# Changing a nanobody against a Psychrobacter integrase arm-type DNA-binding domain-containing protein

Target sequence: MEQRKPISSDRSISSHKAEDKEYLVPVKGCPKLYLMVRPNGTKSWVYRYLSPTYSKNRRLSLGVYPNVSFARACDIWRENEDFITKGLDPKEHREEIRHILVSKTKNSFNHFAWEYFDTLEQTQKVNS

Starting nanobody (both chains numbered sequentially): EVQLVESGGGLVQAGGSLRLSCAASGSISGIVTMGWYRQAPGKQRVVVASINVLGNTKYSNSVKGRFTISRDNAKNTVYLQMNSLKPEDTAVYYCWLVTIRSRLYWGQGTQVTVSS

Predicted starting complex, target first:
Amino acid sequence: MEQRKPISSDRSISSHKAEDKEYLVPVKGCPKLYLMVRPNGTKSWVYRYLSPTYSKNRRLSLGVYPNVSFARACDIWRENEDFITKGLDPKEHREEIRHILVSKTKNSFNHFAWEYFDTLEQTQKVNS
Amino acid sequence: EVQLVESGGGLVQAGGSLRLSCAASGSISGIVTMGWYRQAPGKQRVVVASINVLGNTKYSNSVKGRFTISRDNAKNTVYLQMNSLKPEDTAVYYCWLVTIRSRLYWGQGTQVTVSS
């Protein structure tokens, strides 16, 4: 048995304590979405999926709890599921955004890129 | 509201060419990537080609060397030039775009039929 009882609310998240090794807790109603609990007590959201582009398993960090709440994580999960349904890989989209931001070319995207990263700073900060 | 309208589909003989276009109408900002996918009857949809705001392109192996994607940022329009068409290219072709806020939009599709 590799899975733990699924979480369904913010209250159930606080009861998950750090252990010697990191572990994943499934999210009720959101297949492929997990809460990762690290030994240092950090809790983050992880989306594990089969890439429709590369036909391989990939994972994507959706942000750190509680900055990203249970409800927000489920909303982000739904967005990623929409990518999968259309045959698109959401990690590729994140990589495209990063490439735009590291571009030194001044363009009309500077304003939108900063808005995206400001949002991302509030919703996600997990190495993947 | 944002709408994507494809055009340029039709019936063509094997070895022929078609040019698809897709215009995004409405007030839309922060388009990152535009692309095409296709779906043949009874098959899963497959991404055909994409082009990002910097002009970088990607192609599926089945169309490399035969198809060329391009975009006109001023018109918010993406094009797909399809050369050396084969019967297996027969499908409904859909354009799509994704914004910097991860909003995904797609069109109603245009039929491409390649007769042998």
């Amino acid at each position: 048995m590799e899975q733990r009882k699924p979480i369904s609310s913010d209250r159930s998240i606080s009861s998950h304590k750090a252990e010697d090794k990191e572990y994943l807790v499934p999210v009720k109603g959101c297949p492929k979405l997990y809460l990762m609990v690290r030994p240092n007590g950090t809790k983050s959201w992880v989306y594990r999926y089969l890439s429709p582009t590369y036909s391989k398993n990939r994972r994507l960090s959706l942000g750190v709890y509680p900055n990203v709440s249970f409800a927000r994580a489920c909303d982000i999960w739904r967005e990623n599921e929409d990518f999968i349904t259309k045959g698109l890989d959401p990690k590729e989209h994140r990589e495209e955004i990063r490439h735009i931001l590291v571009s030194k070319t001044k363009n009309s995207f500077n304003h939108f890129a900063w808005e995206y990263f400001d949002t991302l700073e509030q919703t996600q900060k997990v190495n993947s | 509201e944002v709408q994507l309208v494809e055009s340029g589909g039709g019936l063509v003989q094997a070895g022929g060419s078609l040019r698809l276009s897709c215009a995004a109408s409405g007030s839309i900002s922060g388009i990152v990537t535009m692309g095409w996918y296709r779906q043949a009857p009874g098959k899963q949809r497959v991404v055909v080609a994409s082009i990002n705001v910097l002009g970088n392109t990607k192609y599926s192996n089945s169309v490399k060397g035969r198809f060329t994607i391009s975009r006109d940022n001023a018109k918010n329009t993406v094009y797909l030039q399809m050369n050396s068409l084969k019967p297996e290219d027969t499908a409904v072709y859909y354009c799509w775009l994704v914004t910097i806020r991860s909003r995904l939009y797609w069109g109603q599709g245009t039929q491409v039929t390649v007769s042998s």

All structures and binding effects described here were computed, and none was measured.

## 1. Isoleucine 100 to methionine

Changing isoleucine 100 to methionine in CDR3 was predicted to render the binder less potent. The isoleucine had packed against the target's Ile97, Phe112 and Ala113, whereas the variant could not be placed reliably. A flexible, unbranched chain may have suited that hydrophobic patch less well in this particular design. The starting sequence remained the current lead.

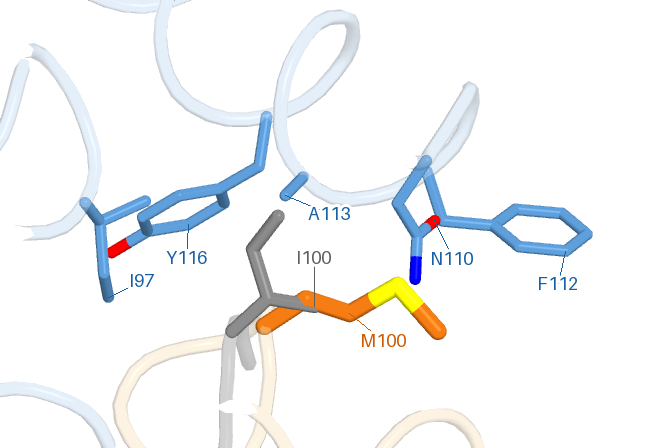
Isoleucine 100 to methionine, with the old side chain in gray, the new one in orange, and target residues including Ile97, Phe112 and Ala113 in blue. Throughout, dashed lines are the polar contacts of just the one model drawn; the text counts only contacts that most of the models share.

## 2. Valine 53 to tyrosine, isoleucine 100 to arginine

Together, valine 53 to tyrosine and isoleucine 100 to arginine greatly weakened predicted binding. Val53, in CDR2, had rested on the target's Ile100 and Phe109, so both changes fell at hydrophobic contacts. No dependable pose emerged. Tyrosine's bulk, arginine's charge or both could have been responsible, and neither was kept.

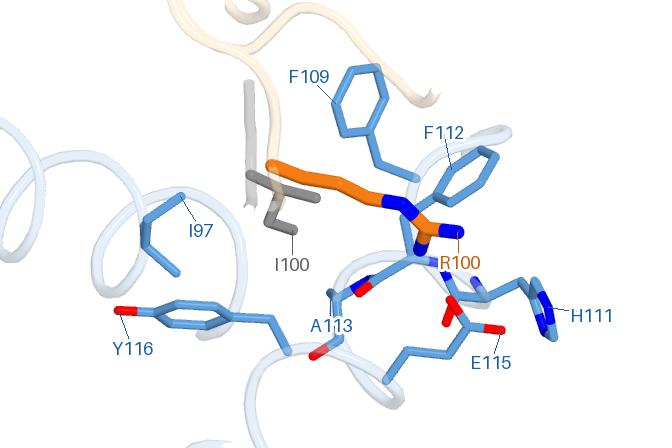
Isoleucine 100 to arginine, overlaid on the earlier pose near target Ile97, Phe112 and Ala113.

## 3. Glycine 30 to alanine

Changing glycine 30 to alanine in CDR1 made essentially no difference to expected binding. Glycine had only grazed the target's Phe109 and Phe112. The added methyl group packed on Phe112, and the binder's Leu104 picked up target Phe83, but these contacts brought no clear benefit. The current lead kept glycine.

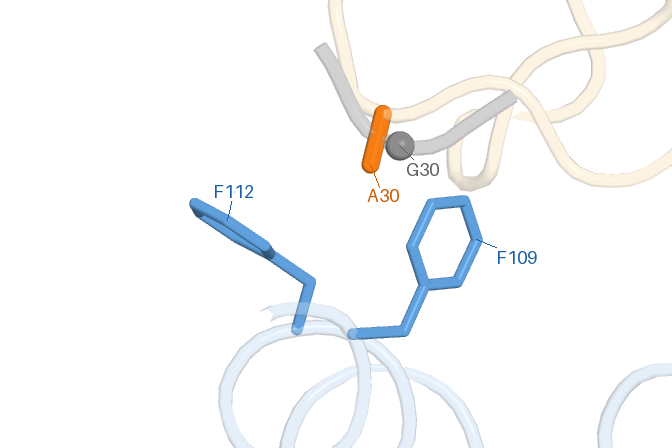
Glycine 30 to alanine beside target Phe109 and Phe112.

## 4. Lysine 58 to glutamate

The lysine 58 to glutamate variant showed poorer predicted binding. This CDR2 lysine had formed a salt bridge with the target's Glu96, and the variant's position on the target was uncertain. Reversing the charge probably turned attraction into repulsion, so lysine stayed.

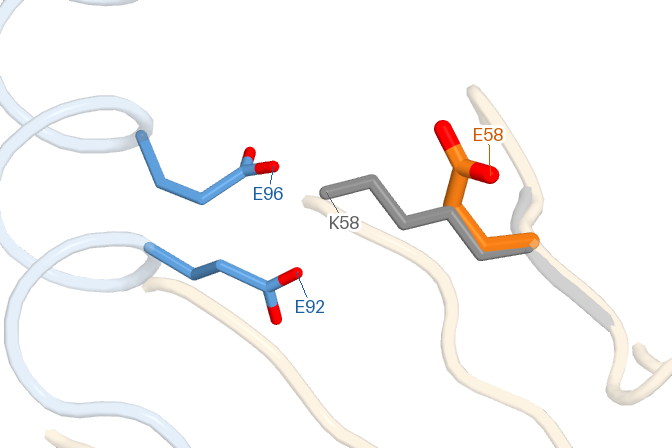
Lysine 58 to glutamate, superimposed on the earlier pose by target Glu92 and Glu96.

## 5. Isoleucine 31 to aspartate

Changing isoleucine 31 to aspartate in CDR1 rendered the binder far less potent in the predictions. Ile31 had only brushed the target's Phe109, yet the variant had no convincing binding arrangement. So slight a contact did not explain the loss, though a charge might have disturbed the loop or sat badly near the aromatic ring. The change was dropped.

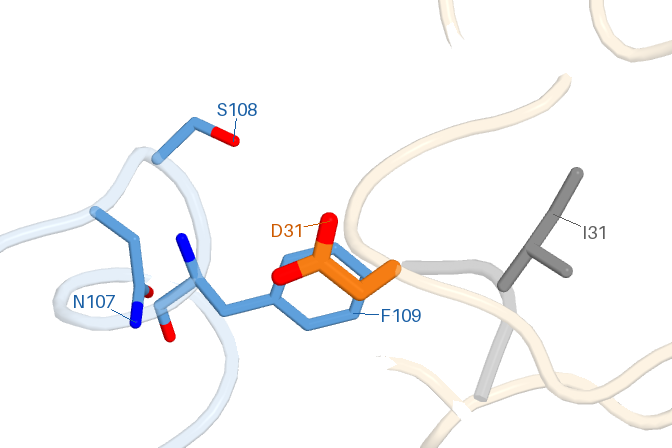
Isoleucine 31 to aspartate, placed on the earlier pose near target Asn107, Ser108 and Phe109.

## 6. Lysine 58 to tyrosine, arginine 101 to tyrosine

Lysine 58 to tyrosine with arginine 101 to tyrosine sharply weakened modelled binding. Tyrosine could not reproduce Lys58's salt bridge to target Glu96, while Arg101, in CDR3, had made no consistent contact. The complex could not be modelled with confidence. Losing the bridge was a plausible cause, as in variant 4, but the second change may also have mattered. Both were discarded.

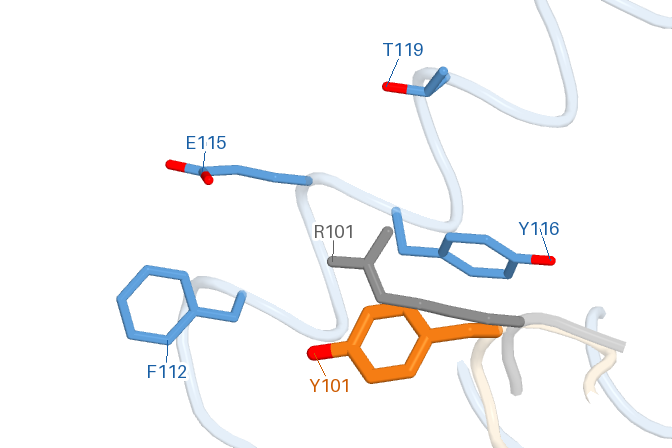
Arginine 101 to tyrosine near target Phe112, Glu115 and Tyr116.

## 7. Asparagine 52 to glutamine, leucine 104 to glycine

Combining asparagine 52 to glutamine with leucine 104 to glycine left expected binding about the same. In CDR2, Asn52's hydrogen bond to target Glu96 gave way to simple packing. In CDR3, Leu104 had packed on the target's Lys86 and Leu88, whereas glycine scarcely reached Asp82 and Lys86.

The binder also shifted. Its Val32 and Leu54 gained contact with target Glu96, and its Arg45 moved away from the like charge of target Lys86, which may have offset the losses. The current lead stood.

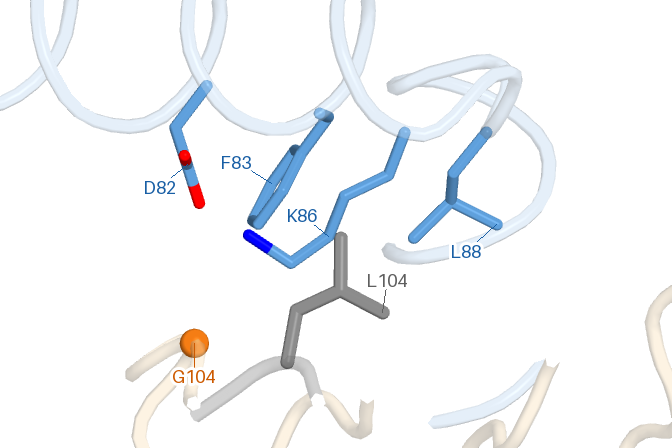
Leucine 104 to glycine by target Asp82, Phe83, Lys86 and Leu88.

## 8. Asparagine 56 to arginine, serine 102 to threonine

The variant carrying asparagine 56 to arginine and serine 102 to threonine showed better predicted binding. Asn56, in CDR2, had lacked a steady partner, but arginine formed a salt bridge with target Glu96 and packed on His99. In CDR3, threonine kept serine's contact with target Phe83 and packed on His93 in place of a hydrogen bond.

Elsewhere, the binder's Ser29 gained a hydrogen bond to target Glu115, while its Ile100 lost contact with target Ile97. A long, positive side chain reaching an acidic helix face was an appealing explanation, but neither change was tested alone. Both entered the current lead.

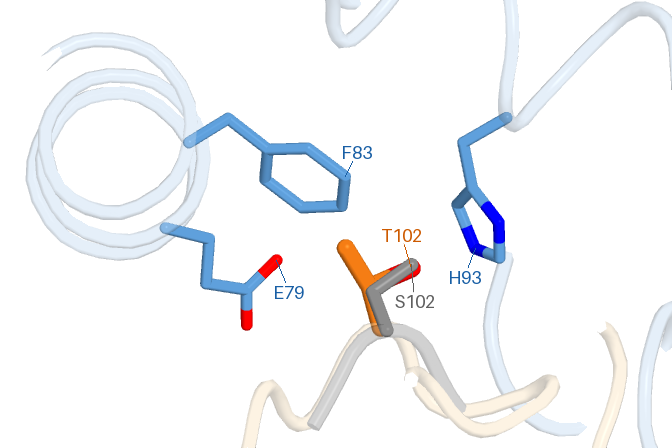
Serine 102 to threonine beside target Glu79, Phe83 and His93.

## 9. Valine 98 to alanine

Changing valine 98 to alanine in CDR3 was predicted to render the binder more potent. Valine had touched the target's Phe83 and His93, and alanine kept only Phe83. Meanwhile, the binder's Ile100 regained target Ile97. The smaller side chain may have let the loop settle more comfortably against the helices, and this variant became the current lead.

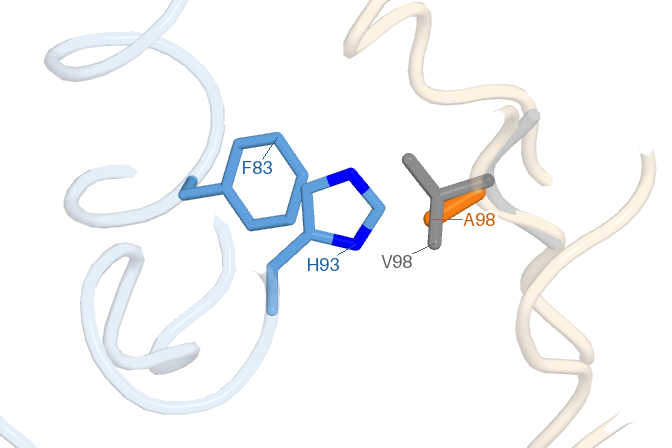
Valine 98 to alanine at target Phe83 and His93, with the old binder laid onto the new pose.

## 10. Isoleucine 100 to methionine

On the updated lead, isoleucine 100 to methionine left predicted binding essentially unchanged. Either side chain packed on target Ile97, and the binder's Ala98 gained a contact with target His93. The same change had been unfavorable in variant 1, so its effect apparently depended on the surrounding residues. It was not adopted here.

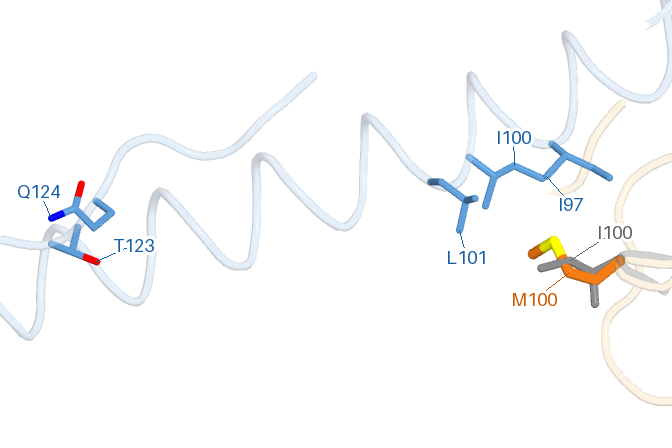
Isoleucine 100 to methionine near the target's Ile97, Ile100 and Leu101.

## 11. Alanine 98 to arginine

Changing alanine 98 to arginine was expected to make binding much weaker. Alanine had sat against the target's Phe83, and no trustworthy pose was found with arginine. Since valine had been accommodated and alanine preferred, the space probably could not take a long, charged side chain. Alanine stayed.

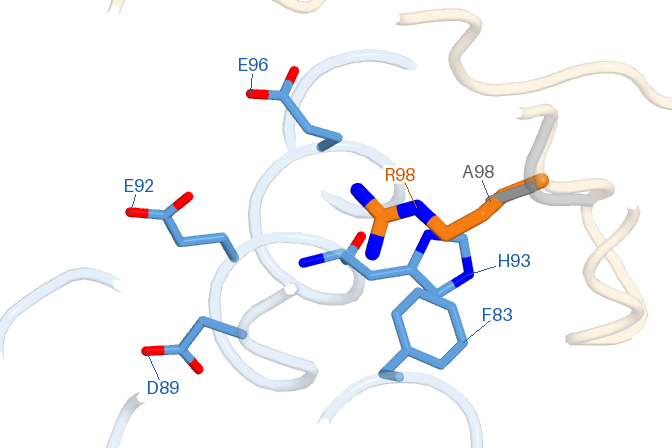
Alanine 98 to arginine, overlaid on the earlier pose among target Phe83, Glu92, His93 and Glu96.

## 12. Tryptophan 96 to methionine

The tryptophan 96 to methionine variant showed far poorer modelled binding. Both residues, at the base of CDR3, packed on Leu88 in a target loop, but with methionine the binder shifted. Its Val32 lost target Ile100, and its Tyr37 traded target Lys86 for Leu88. The broad, rigid ring may have supported CDR3 and set the binder's orientation in a way methionine could not. Tryptophan was retained.

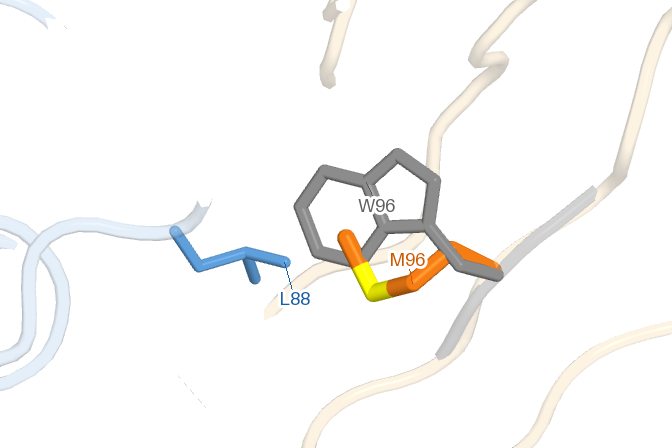
Tryptophan 96 to methionine beside target Leu88, with the old binder superimposed on the new pose.

## 13. Isoleucine 100 to methionine, threonine 102 to tryptophan

Isoleucine 100 to methionine together with threonine 102 to tryptophan was predicted to render the binder more potent. Methionine kept target Ile97 and also reached the target's Ile100 and Ala113. Tryptophan kept threonine's contacts with target Glu79, Phe83 and His93, and extended to Pro90, Arg94 and Ile97.

Broader packing across the helices may have outweighed the contacts lost by the binder's Tyr37 and Val47. Methionine alone had been neutral in variant 10, but tryptophan was never tried without it. The pair was carried into the current lead.

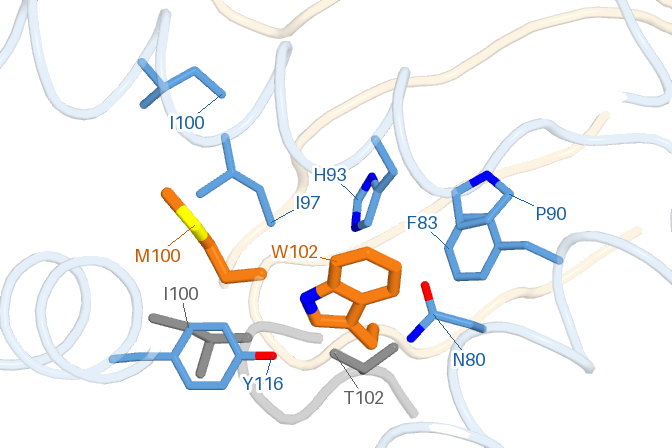
Threonine 102 to tryptophan and isoleucine 100 to methionine, with target Phe83, Pro90, His93, Ile97 and Ile100.

## 14. Threonine 33 to serine, tryptophan 102 to threonine

Threonine 33 to serine with tryptophan 102 to threonine left computed binding about the same. In CDR1, serine lost Thr33's faint contact with target Glu96, while Thr102 packed only on target Phe83 and His93. The binder's Tyr37 and Val47 recovered their contacts with target Lys86 and Leu88, and its Arg45 hydrogen-bonded to the backbone of target Thr85. These framework contacts may have compensated for the missing ring. The current lead was kept.

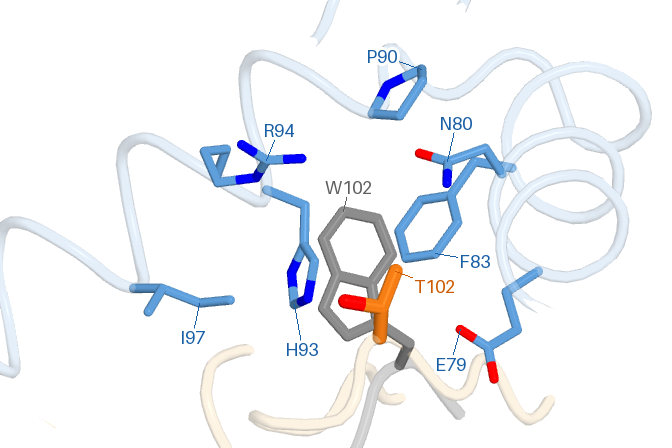
Tryptophan 102 to threonine among target Phe83, Pro90, His93, Arg94 and Ile97.

## 15. Tryptophan 102 to threonine, arginine 103 to lysine

Pairing tryptophan 102 to threonine with arginine 103 to lysine made no appreciable difference to expected binding. Neither residue at CDR3 position 103 engaged the target steadily. Thr102 again packed only on target Phe83 and His93, and the binder's Tyr37 and Arg45 made the same gains as in variant 14. Tryptophan thus appeared dispensable in both settings, though the current lead retained it.

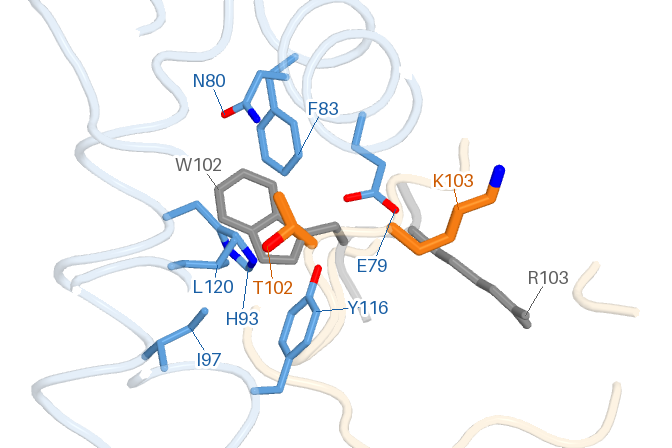
Tryptophan 102 to threonine and arginine 103 to lysine, with target Glu79, Phe83, His93 and Ile97.

## The best design and what the target wanted

Variant 13 was the best overall: EVQLVESGGGLVQAGGSLRLSCAASGSISGIVTMGWYRQAPGKQRVVVASINVLGRTKYSNSVKGRFTISRDNAKNTVYLQMNSLKPEDTAVYYCWLATMRWRLYWGQGTQVTVSS

It differed from the start by asparagine 56 to arginine, valine 98 to alanine, isoleucine 100 to methionine and serine 102 to tryptophan. Its predicted binding was far better, with moderate confidence in the modelled interface.

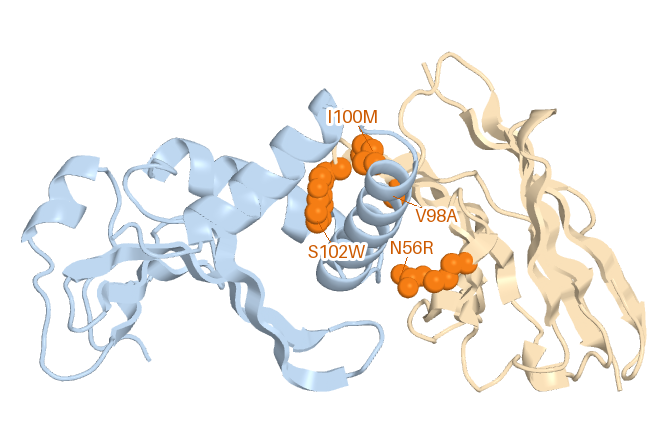
The final complex, with the target in pale blue, the binder in pale orange and the changed side chains as orange spheres.

The predictions favored positive charge in CDR2, where Arg56 and Lys58 formed salt bridges with target Glu96, and Lys58 also with Glu92. They favored hydrophobic residues facing the target's Ile97 and Ile100, supplied by the binder's Val32, Val53, Leu54 and Met100, although methionine's value depended on context.

Around target Phe83 and His93, the preference was for a small residue at binder position 98, while position 102 accepted either tryptophan or threonine. The binder's Trp96 against target Leu88 was worth preserving.

The changes to avoid were glutamate at binder position 58, aspartate at 31, arginine at 98 and methionine at 96. Tyr53 with Arg100, and Tyr58 with Tyr101, were also strongly disfavored, but were only assessed as pairs.